Biochemist: This site on an (S)-ureidoglycine aminohydrolase cupin domain-containing protein from Gammaproteobacteria mixes greasy strand residues with polar amides and positive charges. How does an antibody Fv cover the hydrocarbon without leaving polar groups buried and unpaired?

The target sequence is: MAPERCLRGQPEQTLWNQFQDSTKQMLSGIWECTEGKWNADYSSKNEFCHILAGKVVLTDEAGGASTFSVGDSFVIPAGFVGTWEVLEPVRKLYVIVTPN

The starting Fv is: VH: QVQLVESGGGVVRPGRSLRLSCAASGFTSDGVEMNWVRQAPGKGLEWVAYILELLEFEYYRDSVKGRFTISRDDSKNTLYLQMNSLRTEDTAVYYCARDDDSSASDYPYSNSLAVWGLGTTVTVSS VL: DIVMTQSPLSLSVTPGEPASISCRSSQSLVLSNGNYYLDWYLQKPGHSPQLLIYLASNRHSGVPDRFSGSGSGTEYTLKISRVEAEDVGVYYCMQNLQPRLTFGQGTKLEIK

Here is the predicted structure of the unmutated complex.
């Protein structure tokens, strides 16, 4: 995690990127992260998330906060700007798609 | 046809900086997972850094963490390695490497280094 | 880090004879999809490395069928059924189960 993006803690990521389609616009895999908070910018991607373990909060620039935990699925749309916060070490299934 | 070309190597004293570039051409798809691998004179291959920009994921070998930064330009045609606070043990030929265009159609996928550059030499000596 | 250990570190072979190189990992390289994340590379003298085998047993495009890979779990083998003069160089195994890639020490293959 780039230090300038971190707002709290020292979150450490682990990644298993398991799939890319032939155009390389769609990626899928497993991601893990330890407790922390950072700035997130989704200007160039859409992301589907399914939480396999842990707890996270996404907060937009208007202060709207959403909490997700085990079994939750959600989409972070292109244009989202805000924060990711990991409250309990998280494991998620992701699918990322870049808009053309 | 497909090609990776490294540049930016040179001879520098310890504590100095260098920026390596890797220019990609001839590919029909962008490299998604990009790597720097180095080889010290007479030694084996040693992975240095990895980037998957779409996940904002960069990863470094411990001995270079905090000193080296991997990045890409906006066009995705050029990969960089910014090397700060260079040490004599960083002396090596530096390669960039990625998958080929056909690997994305193969299932299952792996981060296999099908395409390598010719390398650029970094020498750190006093 | 996943430590990769190759054996032997040096191999001298008569042309036309078989060769075998072993690679052991400090932990299993299997992912839940049933695949083994182990590649083999050849670096010919004065050249960049080239991919030979990916996912333990698949030959990369253009690699002669005298090269074969096998193995599972923590133990993997590269075999050359009949060594040719062009096969001279250093062979590396590499794990790519994790983004932190690790290579074996290398096995130098020479012709007697």
């Amino acid at each position: 995690m780039a230090p300038e993006r971190c707002l709290r803690g020292q979150p450490e990521q682990t990644l298993w990127n398991q799939f890319q389609d032939s155009t390389k616009q769609m990626l899928s895999g497993i991601w893990e992260c330890t407790e922390g908070k950072w700035n997130a910018d989704y200007s160039s991607k859409n992301e589907f998330c399914h939480i396999l373990a842990g707890k996270v909060v996404l907060t937009d620039e208007a202060g709207g906060a959403s909490t997700f935990s085990v079994g939750d699925s959600f989409v972070i749309p292109a244009g989202f700007v805000g924060t990711w916060e990991v409250l309990e070490p998280v494991r998620k299934l992701y699918v990322i798609v870049t808009p053309n | 046809q497909v090609q990776l070309v490294e540049s930016g190597g040179g001879v520098v004293r310890p504590g100095r900086s260098l920026r390596l570039s890797c220019a990609a051409s001839g590919f029909t798809s962008d490299g998604v997972e990009m790597n720097w691998v180095r080889q010290a004179p007479g030694k084996g291959l040693e992975w240095v850094a990895y980037i998957l920009e779409l996940l904002e994921f960069e990863y470094y070998r411990d001995s270079v963490k905090g000193r080296f930064t991997i990045s890409r330009d906006d066009s995705k045609n050029t990969l960089y390695l910014q090397m700060n606070s260079l040490r004599t043990e960083d002396t090596a030929v530096y390669y960039c490497a990625r998958d080929d265009d056909s690997s994305a159609s193969d299932y299952p996928y792996s981060n296999s280094l099908a395409v390598w550059g010719l390398g650029t030499t970094v020498t750190v000596s006093s | 880090d996943i430590v990769m250990t190759q054996s032997p570190l040096s191999l001298s072979v008569t042309p036309g004879e078989p060769a075998s190189i072993s690679c052991r990992s400090s932990q299993s390289l299997v992912l839940s999809n049933g695949n083994y994340y182990l590649d083999w590379y050849l670096q010919k003298p004065g050249h960049s490395p080239q991919l030979l085998i990916y996912l333990a047993s698949n030959r990369h495009s253009g690699v002669p069928d005298r090269f074969s890979g096998s193995g599972s779990g923590t133990e993997y083998t590269l075999k050359i059924s009949r060594v040719e003069a062009e096969d001279v160089g250093v062979y590396y195994c590499m794990q790519n189960l994790q983004p932190r890639l690790t290579f074996g020490q290398g096995t130098k293959l020479e012709i007697k």

Structural biologist: We can only compare predictions: every structure and effect on binding here is computed, not measured. Numbering runs sequentially along each chain. Binder residues carry VH or VL, and unprefixed residues belong to the target.

Biochemist: Take VH E56→D with VH D100→G. The glutamate forms a salt bridge with R5, and the aspartate grazes K24. Is this a worse binder than the starting design?

Structural biologist: No, it is predicted to bind better and becomes the running best. VH D56 keeps the salt bridge and adds a backbone hydrogen bond to Q13, while the VH G100 backbone bonds to K24. Smaller side chains may let the main chain approach, though either mutation could be responsible.

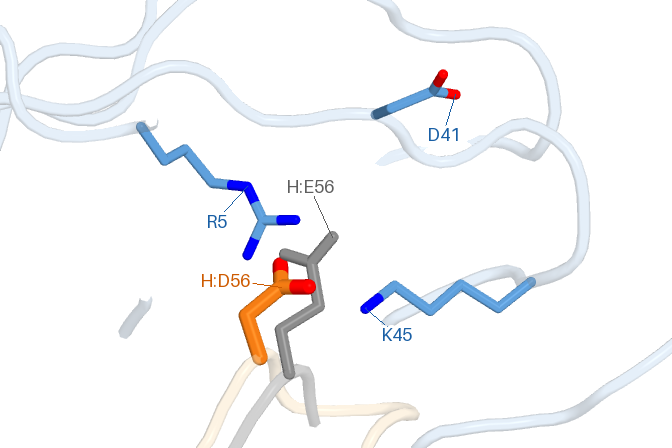
VH E56→D near R5, D41 and K45, with the old side chain gray, the new one orange and target residues blue. Here and below, any dashes link polar atoms that lie close in one sampled model; the description keeps to bonds found in a majority of the models.

Biochemist: VH S103 brushes S22, VH Y109 packs along Q18 to Q20 and hydrogen-bonds to N17 and Q20, and VL Q98 skims L15 and W16. Do VH S103→D, VH Y109→F and VL Q98→P raise binding?

Structural biologist: They don't; predicted binding falls sharply. VH F109 still packs but loses both hydrogen bonds, VL P98 meets W16, and VH D103 stays peripheral. VH S29 and VH V32 also leave K24, so the cause is hard to assign.

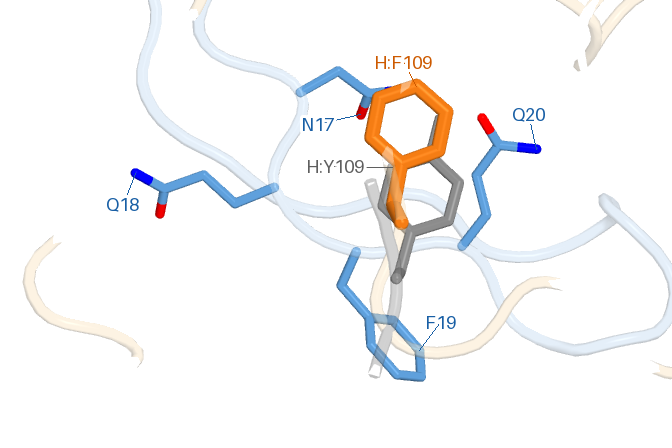
VH Y109→F beside target N17 through Q20.

Biochemist: VH S29 packs against and hydrogen-bonds to K24, which VH D30 hardly reaches. After VH S29→F and VH D30→S, how well does the Fv bind?

Structural biologist: Less well than before, the prediction suggests. VH F29 finds no stable partner, VH S30 stays marginal, and VH G100 loses its bond to K24. A looser hold on that lysine may be the cost.

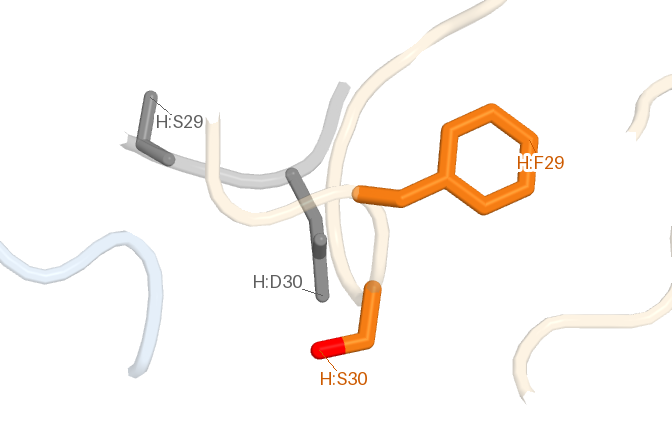
VH S29→F and VH D30→S, with the old binder laid onto the new pose and no target residue close enough to draw.

Biochemist: VH F57 lies across Q13, T14 and L15, VH S102 grazes S22 and K24, and VL L31 rests on Q18. Would a design with VH F57→I, VH S102→N and VL L31→Q be preferred?

Structural biologist: Yes, its modelled binding is better, and all three mutations carry forward. VH I57 retains Q13 and L15, while VH N102 has no lasting contact. VL Q31 packs against W16 and Q18 and hydrogen-bonds to the latter. Pairing two amides plausibly helps, as may the more compact isoleucine.

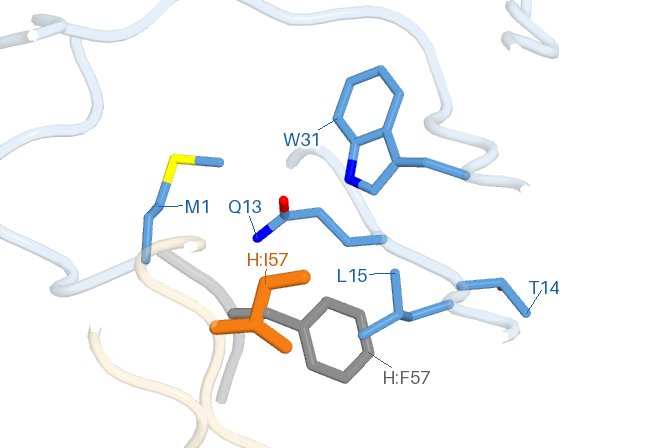
VH F57→I with target Q13, T14 and L15.

Biochemist: VH Y50 skims L15, and VH D56 now holds M1 and R5. VH D106 packs along F19 to D21 and bonds to the S22 backbone. Is binding worse after VH Y50→V, VH D56→Y and VH D106→H?

Structural biologist: Yes, it is predicted to be far worse. VH Y56 reaches D41 and K45 but gives up the R5 salt bridge, and neither VH V50 nor VH H106 engages. Removing two well-placed carboxylates probably outweighs the new packing.

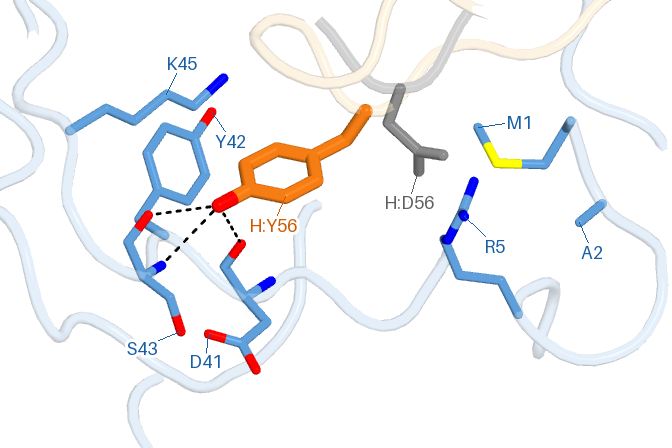
VH D56→Y among target M1, R5, D41 and K45.

Biochemist: VH I57 touches Q13 and L15, VH Y109 lines N17 to Q20, and VL Q31 holds W16 and Q18. Say whether VH I57→F, VH Y109→F and VL Q31→G raise binding.

Structural biologist: They don't; computed binding drops steeply. Both phenylalanines pack, but VL G31 loses contact, and VH Y59 loses hydrogen bonds to the Q13 and L15 backbones. That suggests a poorer fit along the strand.

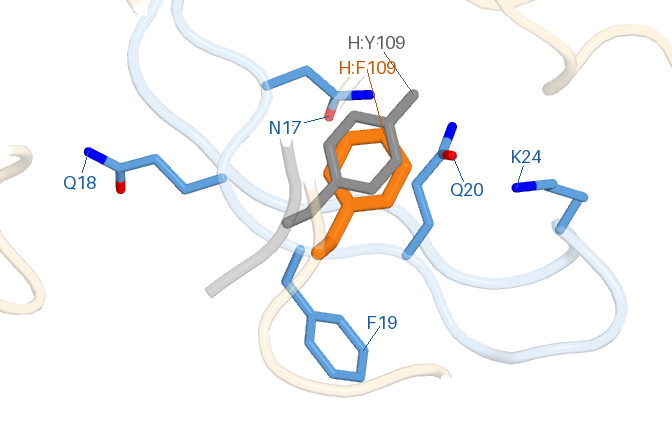
VH Y109→F with target N17 through Q20 and K24.

Biochemist: VH L52 rests on L27, VH G100 brushes K24, and VH D106 contacts F19 through S22. How does binding fare after VH L52→E, VH G100→E and VH D106→I?

Structural biologist: It is expected to be much weaker. VH E52 shifts to L15, the VH E100 backbone bonds to K24, and VH I106 packs without the S22 hydrogen bond. Putting a charge against leucine while removing a polar partner from the loop is probably costly.

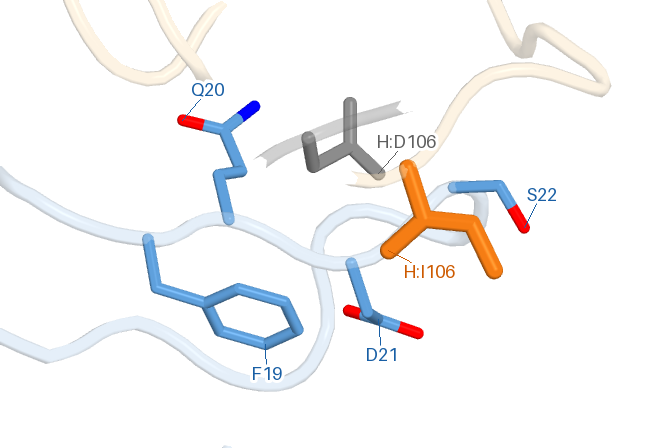
VH D106→I beside target F19 through S22.

Biochemist: VH D56 pairs with R5 and the M1 backbone, while VH G100 sits at the fringe of K24. Would VH D56→E with VH G100→F be preferred?

Structural biologist: No, the running best is predicted to bind better. VH E56 forms salt bridges with both R5 and K45 but loses M1, and VH F100 adds no real packing. Placement of the acid may matter more than an extra charge pair.

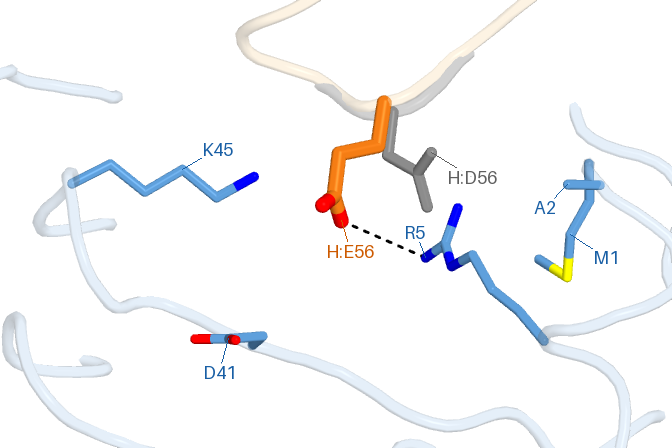
VH D56→E near target M1, R5 and K45.

Biochemist: VH S29 only grazes T23 and K24, as VH Y50 does L15 and VH S103 does S22. Is the Fv a worse binder after VH S29→T, VH Y50→F and VH S103→F?

Structural biologist: Yes, in the prediction it binds worse. None of the replacements settles on the target. VH F27 leaves T23 and K24, and VH Y109 loses its Q20 hydrogen bond, so the harm may be indirect, despite a new salt bridge from VH D101 to K24.

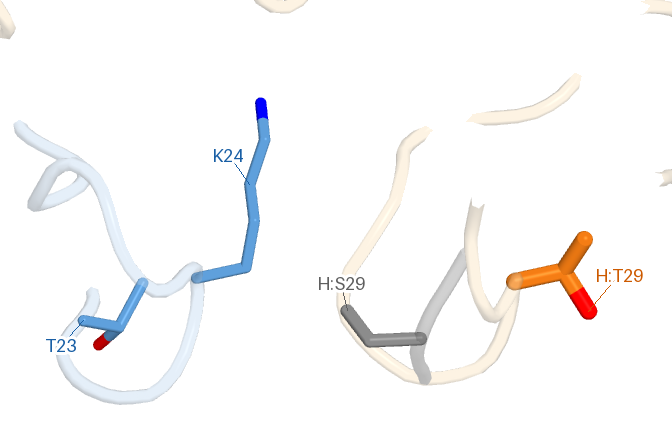
VH S29→T near target T23 and K24.

Biochemist: VH L52 contacts L27, VH D106 lies along F19 to S22, and VL Q31 hydrogen-bonds to Q18. Do VH L52→N, VH D106→G and VL Q31→L raise binding?

Structural biologist: They don't; they lower predicted binding. VH N52 and VH G106 make only glancing contact, and VL L31 keeps its packing but has no amide to offer Q18. Each gives something up, so the cost may be shared.

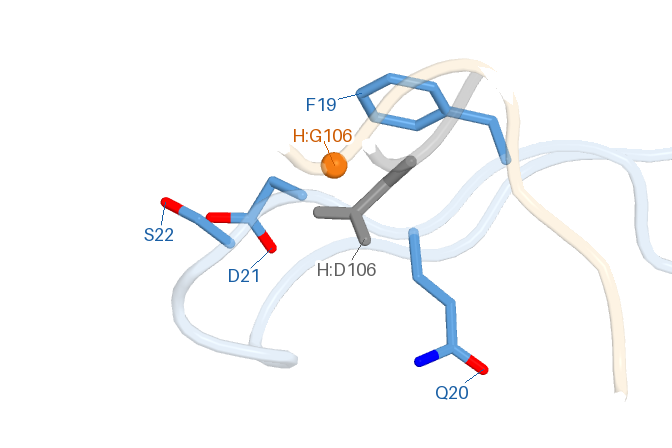
VH D106→G beside target F19 through S22.

Biochemist: VH Y50 skims L15, VH Y109 spans N17 to Q20, and VL L97 brushes W16. After VH Y50→H, VH Y109→T and VL L97→Y, how well does it bind?

Structural biologist: Probably less well, as modelled. VL Y97 gains packing and a backbone hydrogen bond with W16, but VH H50 is disengaged and VH T109 reaches only Q20. Threonine seems too small to replace a ring there.

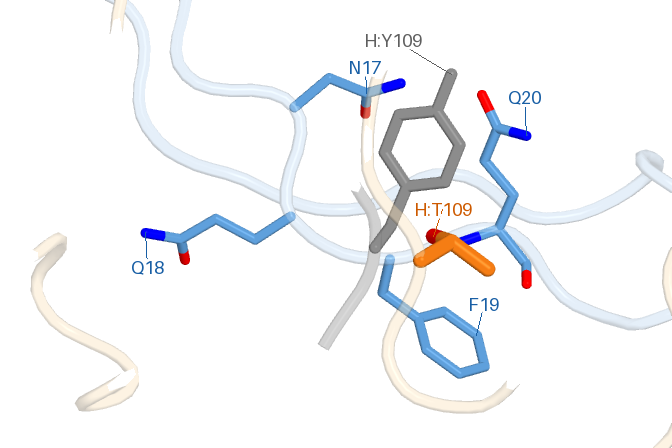
VH Y109→T beside target N17 through Q20.

Biochemist: VH E33 hardly reaches N17, VH I57 sits on Q13 and L15, and VH Y109 covers N17 to Q20. Would VH E33→P, VH I57→F and VH Y109→F be preferred?

Structural biologist: No, the running best is computed to bind far better. VH P33 has no stable contact, VH F57 adds T14, and VH F109 keeps the Q18 backbone bond but not the Q20 hydrogen bond. VH F27 and VH D56 lose contacts too, perhaps because proline or the added bulk shifts the loops.

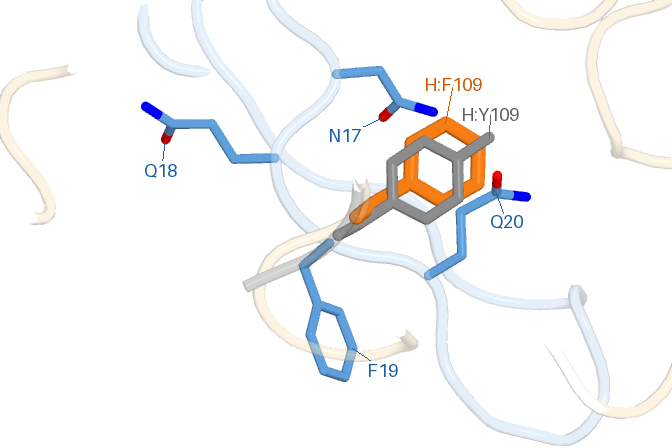
VH Y109→F with target N17, Q18, F19 and Q20.

Biochemist: Consider VH I57→F and VH Y109→F, from those same strand contacts, with VL Q31→L, where glutamine holds W16 and Q18. Is that worse than the running best?

Structural biologist: Yes, far worse by prediction. All three replacements pack, but hydrogen bonds to Q18 and Q20 disappear. Both phenylalanines recur in three poor designs, so either could contribute; these comparisons don't separate them.

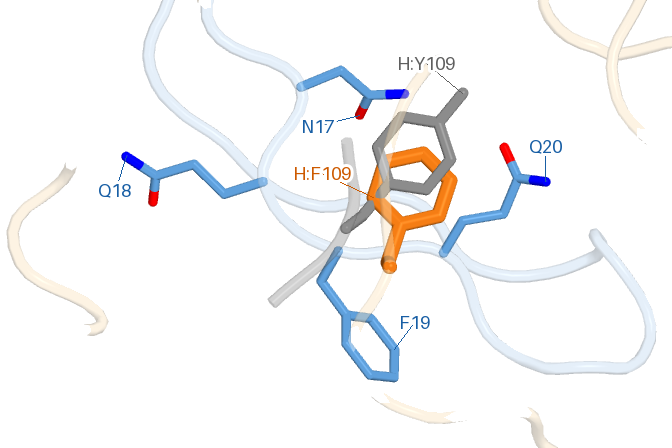
VH Y109→F alongside target N17 through Q20.

Biochemist: VH G31 lies loosely by Q20, K24 and L27, VH Y109 lines N17 to Q20, and VL Q98 grazes W16. Say whether VH G31→N, VH Y109→F and VL Q98→P raise binding.

Structural biologist: They do in the prediction, making this the running best. VH N31 packs against L27 and hydrogen-bonds to Q20, T98 and the K24 backbone. VH F109 keeps the Q18 backbone bond, and VL P98 covers T14 to W16. The tyrosine hydroxyl is evidently dispensable here. Since the latter two mutations also appear in a poor design, the asparagine is a tempting explanation, but other residues differ too.

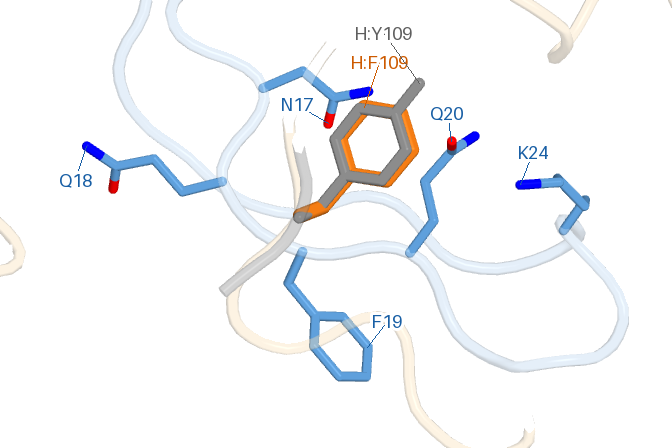
VH Y109→F near target N17 through Q20 and K24.

Biochemist: VH N31 now links Q20, K24, L27 and T98, while VH V32 brushes K24 and VH P108 brushes Q18. How well does the Fv bind after VH N31→L, VH V32→Y and VH P108→V?

Structural biologist: Much less well, by computation. VH L31 keeps the backbone bond to Q20 and, like VH Y32, packs against K24, while VH V108 stays marginal. The extra packing apparently cannot replace the asparagine's polar links, though losing proline could also loosen its loop.

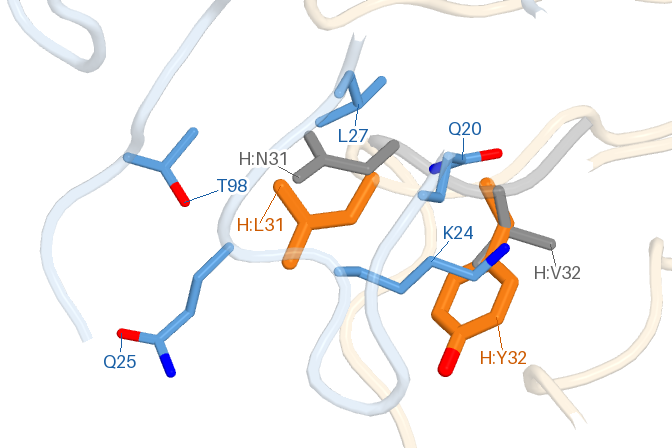
VH N31→L and VH V32→Y with target Q20, K24, L27 and T98.

Biochemist: VH I57 rests on Q13 and L15, and VH D106 now has a salt bridge with K24 and a backbone bond with Q20. Would VH I57→Q with VH D106→T be preferred?

Structural biologist: No, predicted binding strongly favors the running best. VH Q57 adds a hydrogen bond to Q13, but VH T106 keeps only Q20, and VH N31 loses Q20 and L27. The missing charge and a polar group beside L15 are both plausible costs.

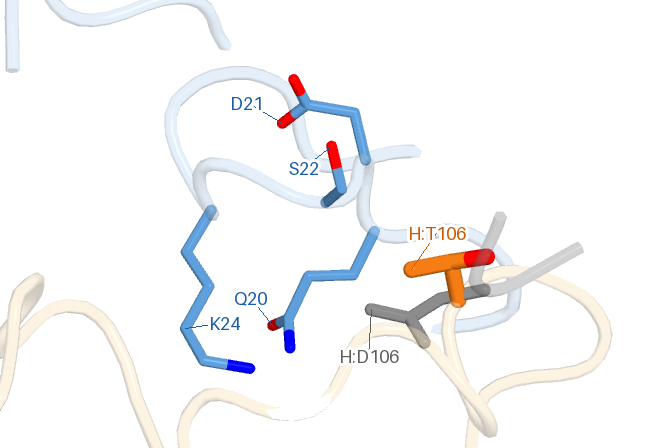
VH D106→T near target Q20, D21, S22 and K24.

Biochemist: VH F109 covers N17 through Q20, and VL S32 hydrogen-bonds to Q18. Is binding worse after VH F109→I and VL S32→T?

Structural biologist: Yes, it is expected to be far worse. VL T32 preserves its bond, but VH I109 touches only F19 and Q20 and loses the Q18 backbone pairing. As with threonine at that position, a branched side chain seems a poor substitute for a broad ring.

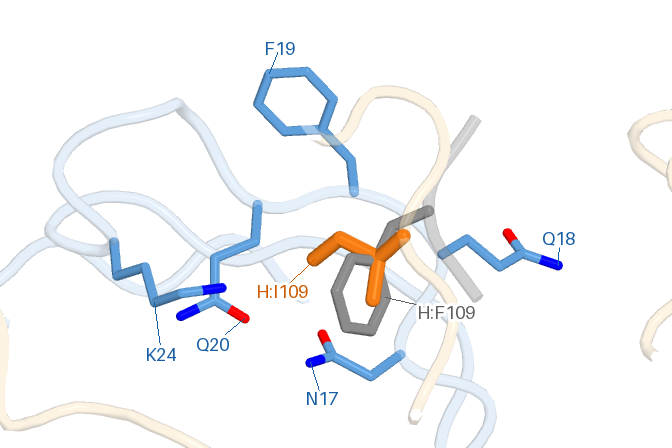
VH F109→I with target N17 through Q20 and K24.

Biochemist: Which design is best overall?

Structural biologist: The one combining VH G31→N, VH E56→D, VH F57→I, VH D100→G, VH S102→N, VH Y109→F, VL L31→Q and VL Q98→P. It is predicted to bind far better than the start, with a confidently modelled interface.

Its sequence is: VH: QVQLVESGGGVVRPGRSLRLSCAASGFTSDNVEMNWVRQAPGKGLEWVAYILELLDIEYYRDSVKGRFTISRDDSKNTLYLQMNSLRTEDTAVYYCARDGDNSASDYPFSNSLAVWGLGTTVTVSS VL: DIVMTQSPLSLSVTPGEPASISCRSSQSLVQSNGNYYLDWYLQKPGHSPQLLIYLASNRHSGVPDRFSGSGSGTEYTLKISRVEAEDVGVYYCMQNLPPRLTFGQGTKLEIK

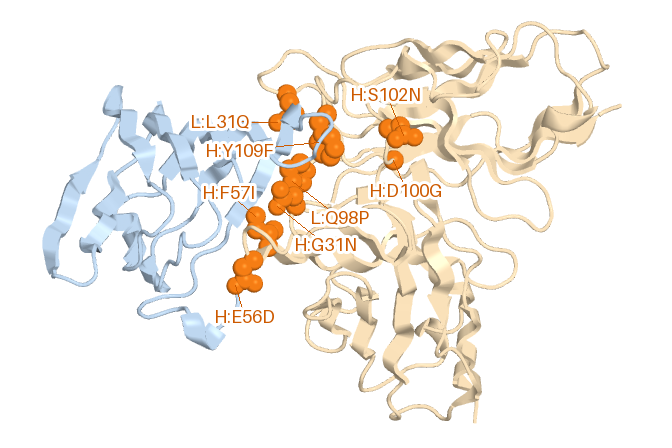
The whole final complex, with the target pale blue, the binder pale orange and side chains that differ from the start as orange spheres.

Biochemist: So what does this target want from a binder?

Structural biologist: The predictions favor fitted packing along its strands, secured by polar contacts. That means an aromatic ring at VH 109 over N17 to Q20, isoleucine at VH 57 against Q13 and L15, and amides at VH 31 near T98 and VL 31 near W16 and Q18. They also favor aspartates at VH 56 and VH 106, facing R5 and K24, and glycine at VH 100. VL P98 and the unvaried VH L54 and VH L55 supply further packing, VH Y59 bonds to the target backbone, and VH D99 also pairs with K24.

Because the mutations come in groups, each preference is an inference. Still, the predictions argue against removing those acids or amides, replacing the VH 109 ring with a branched side chain, or adding bulk at VH 29 or VH 103, where it finds nothing to rest on.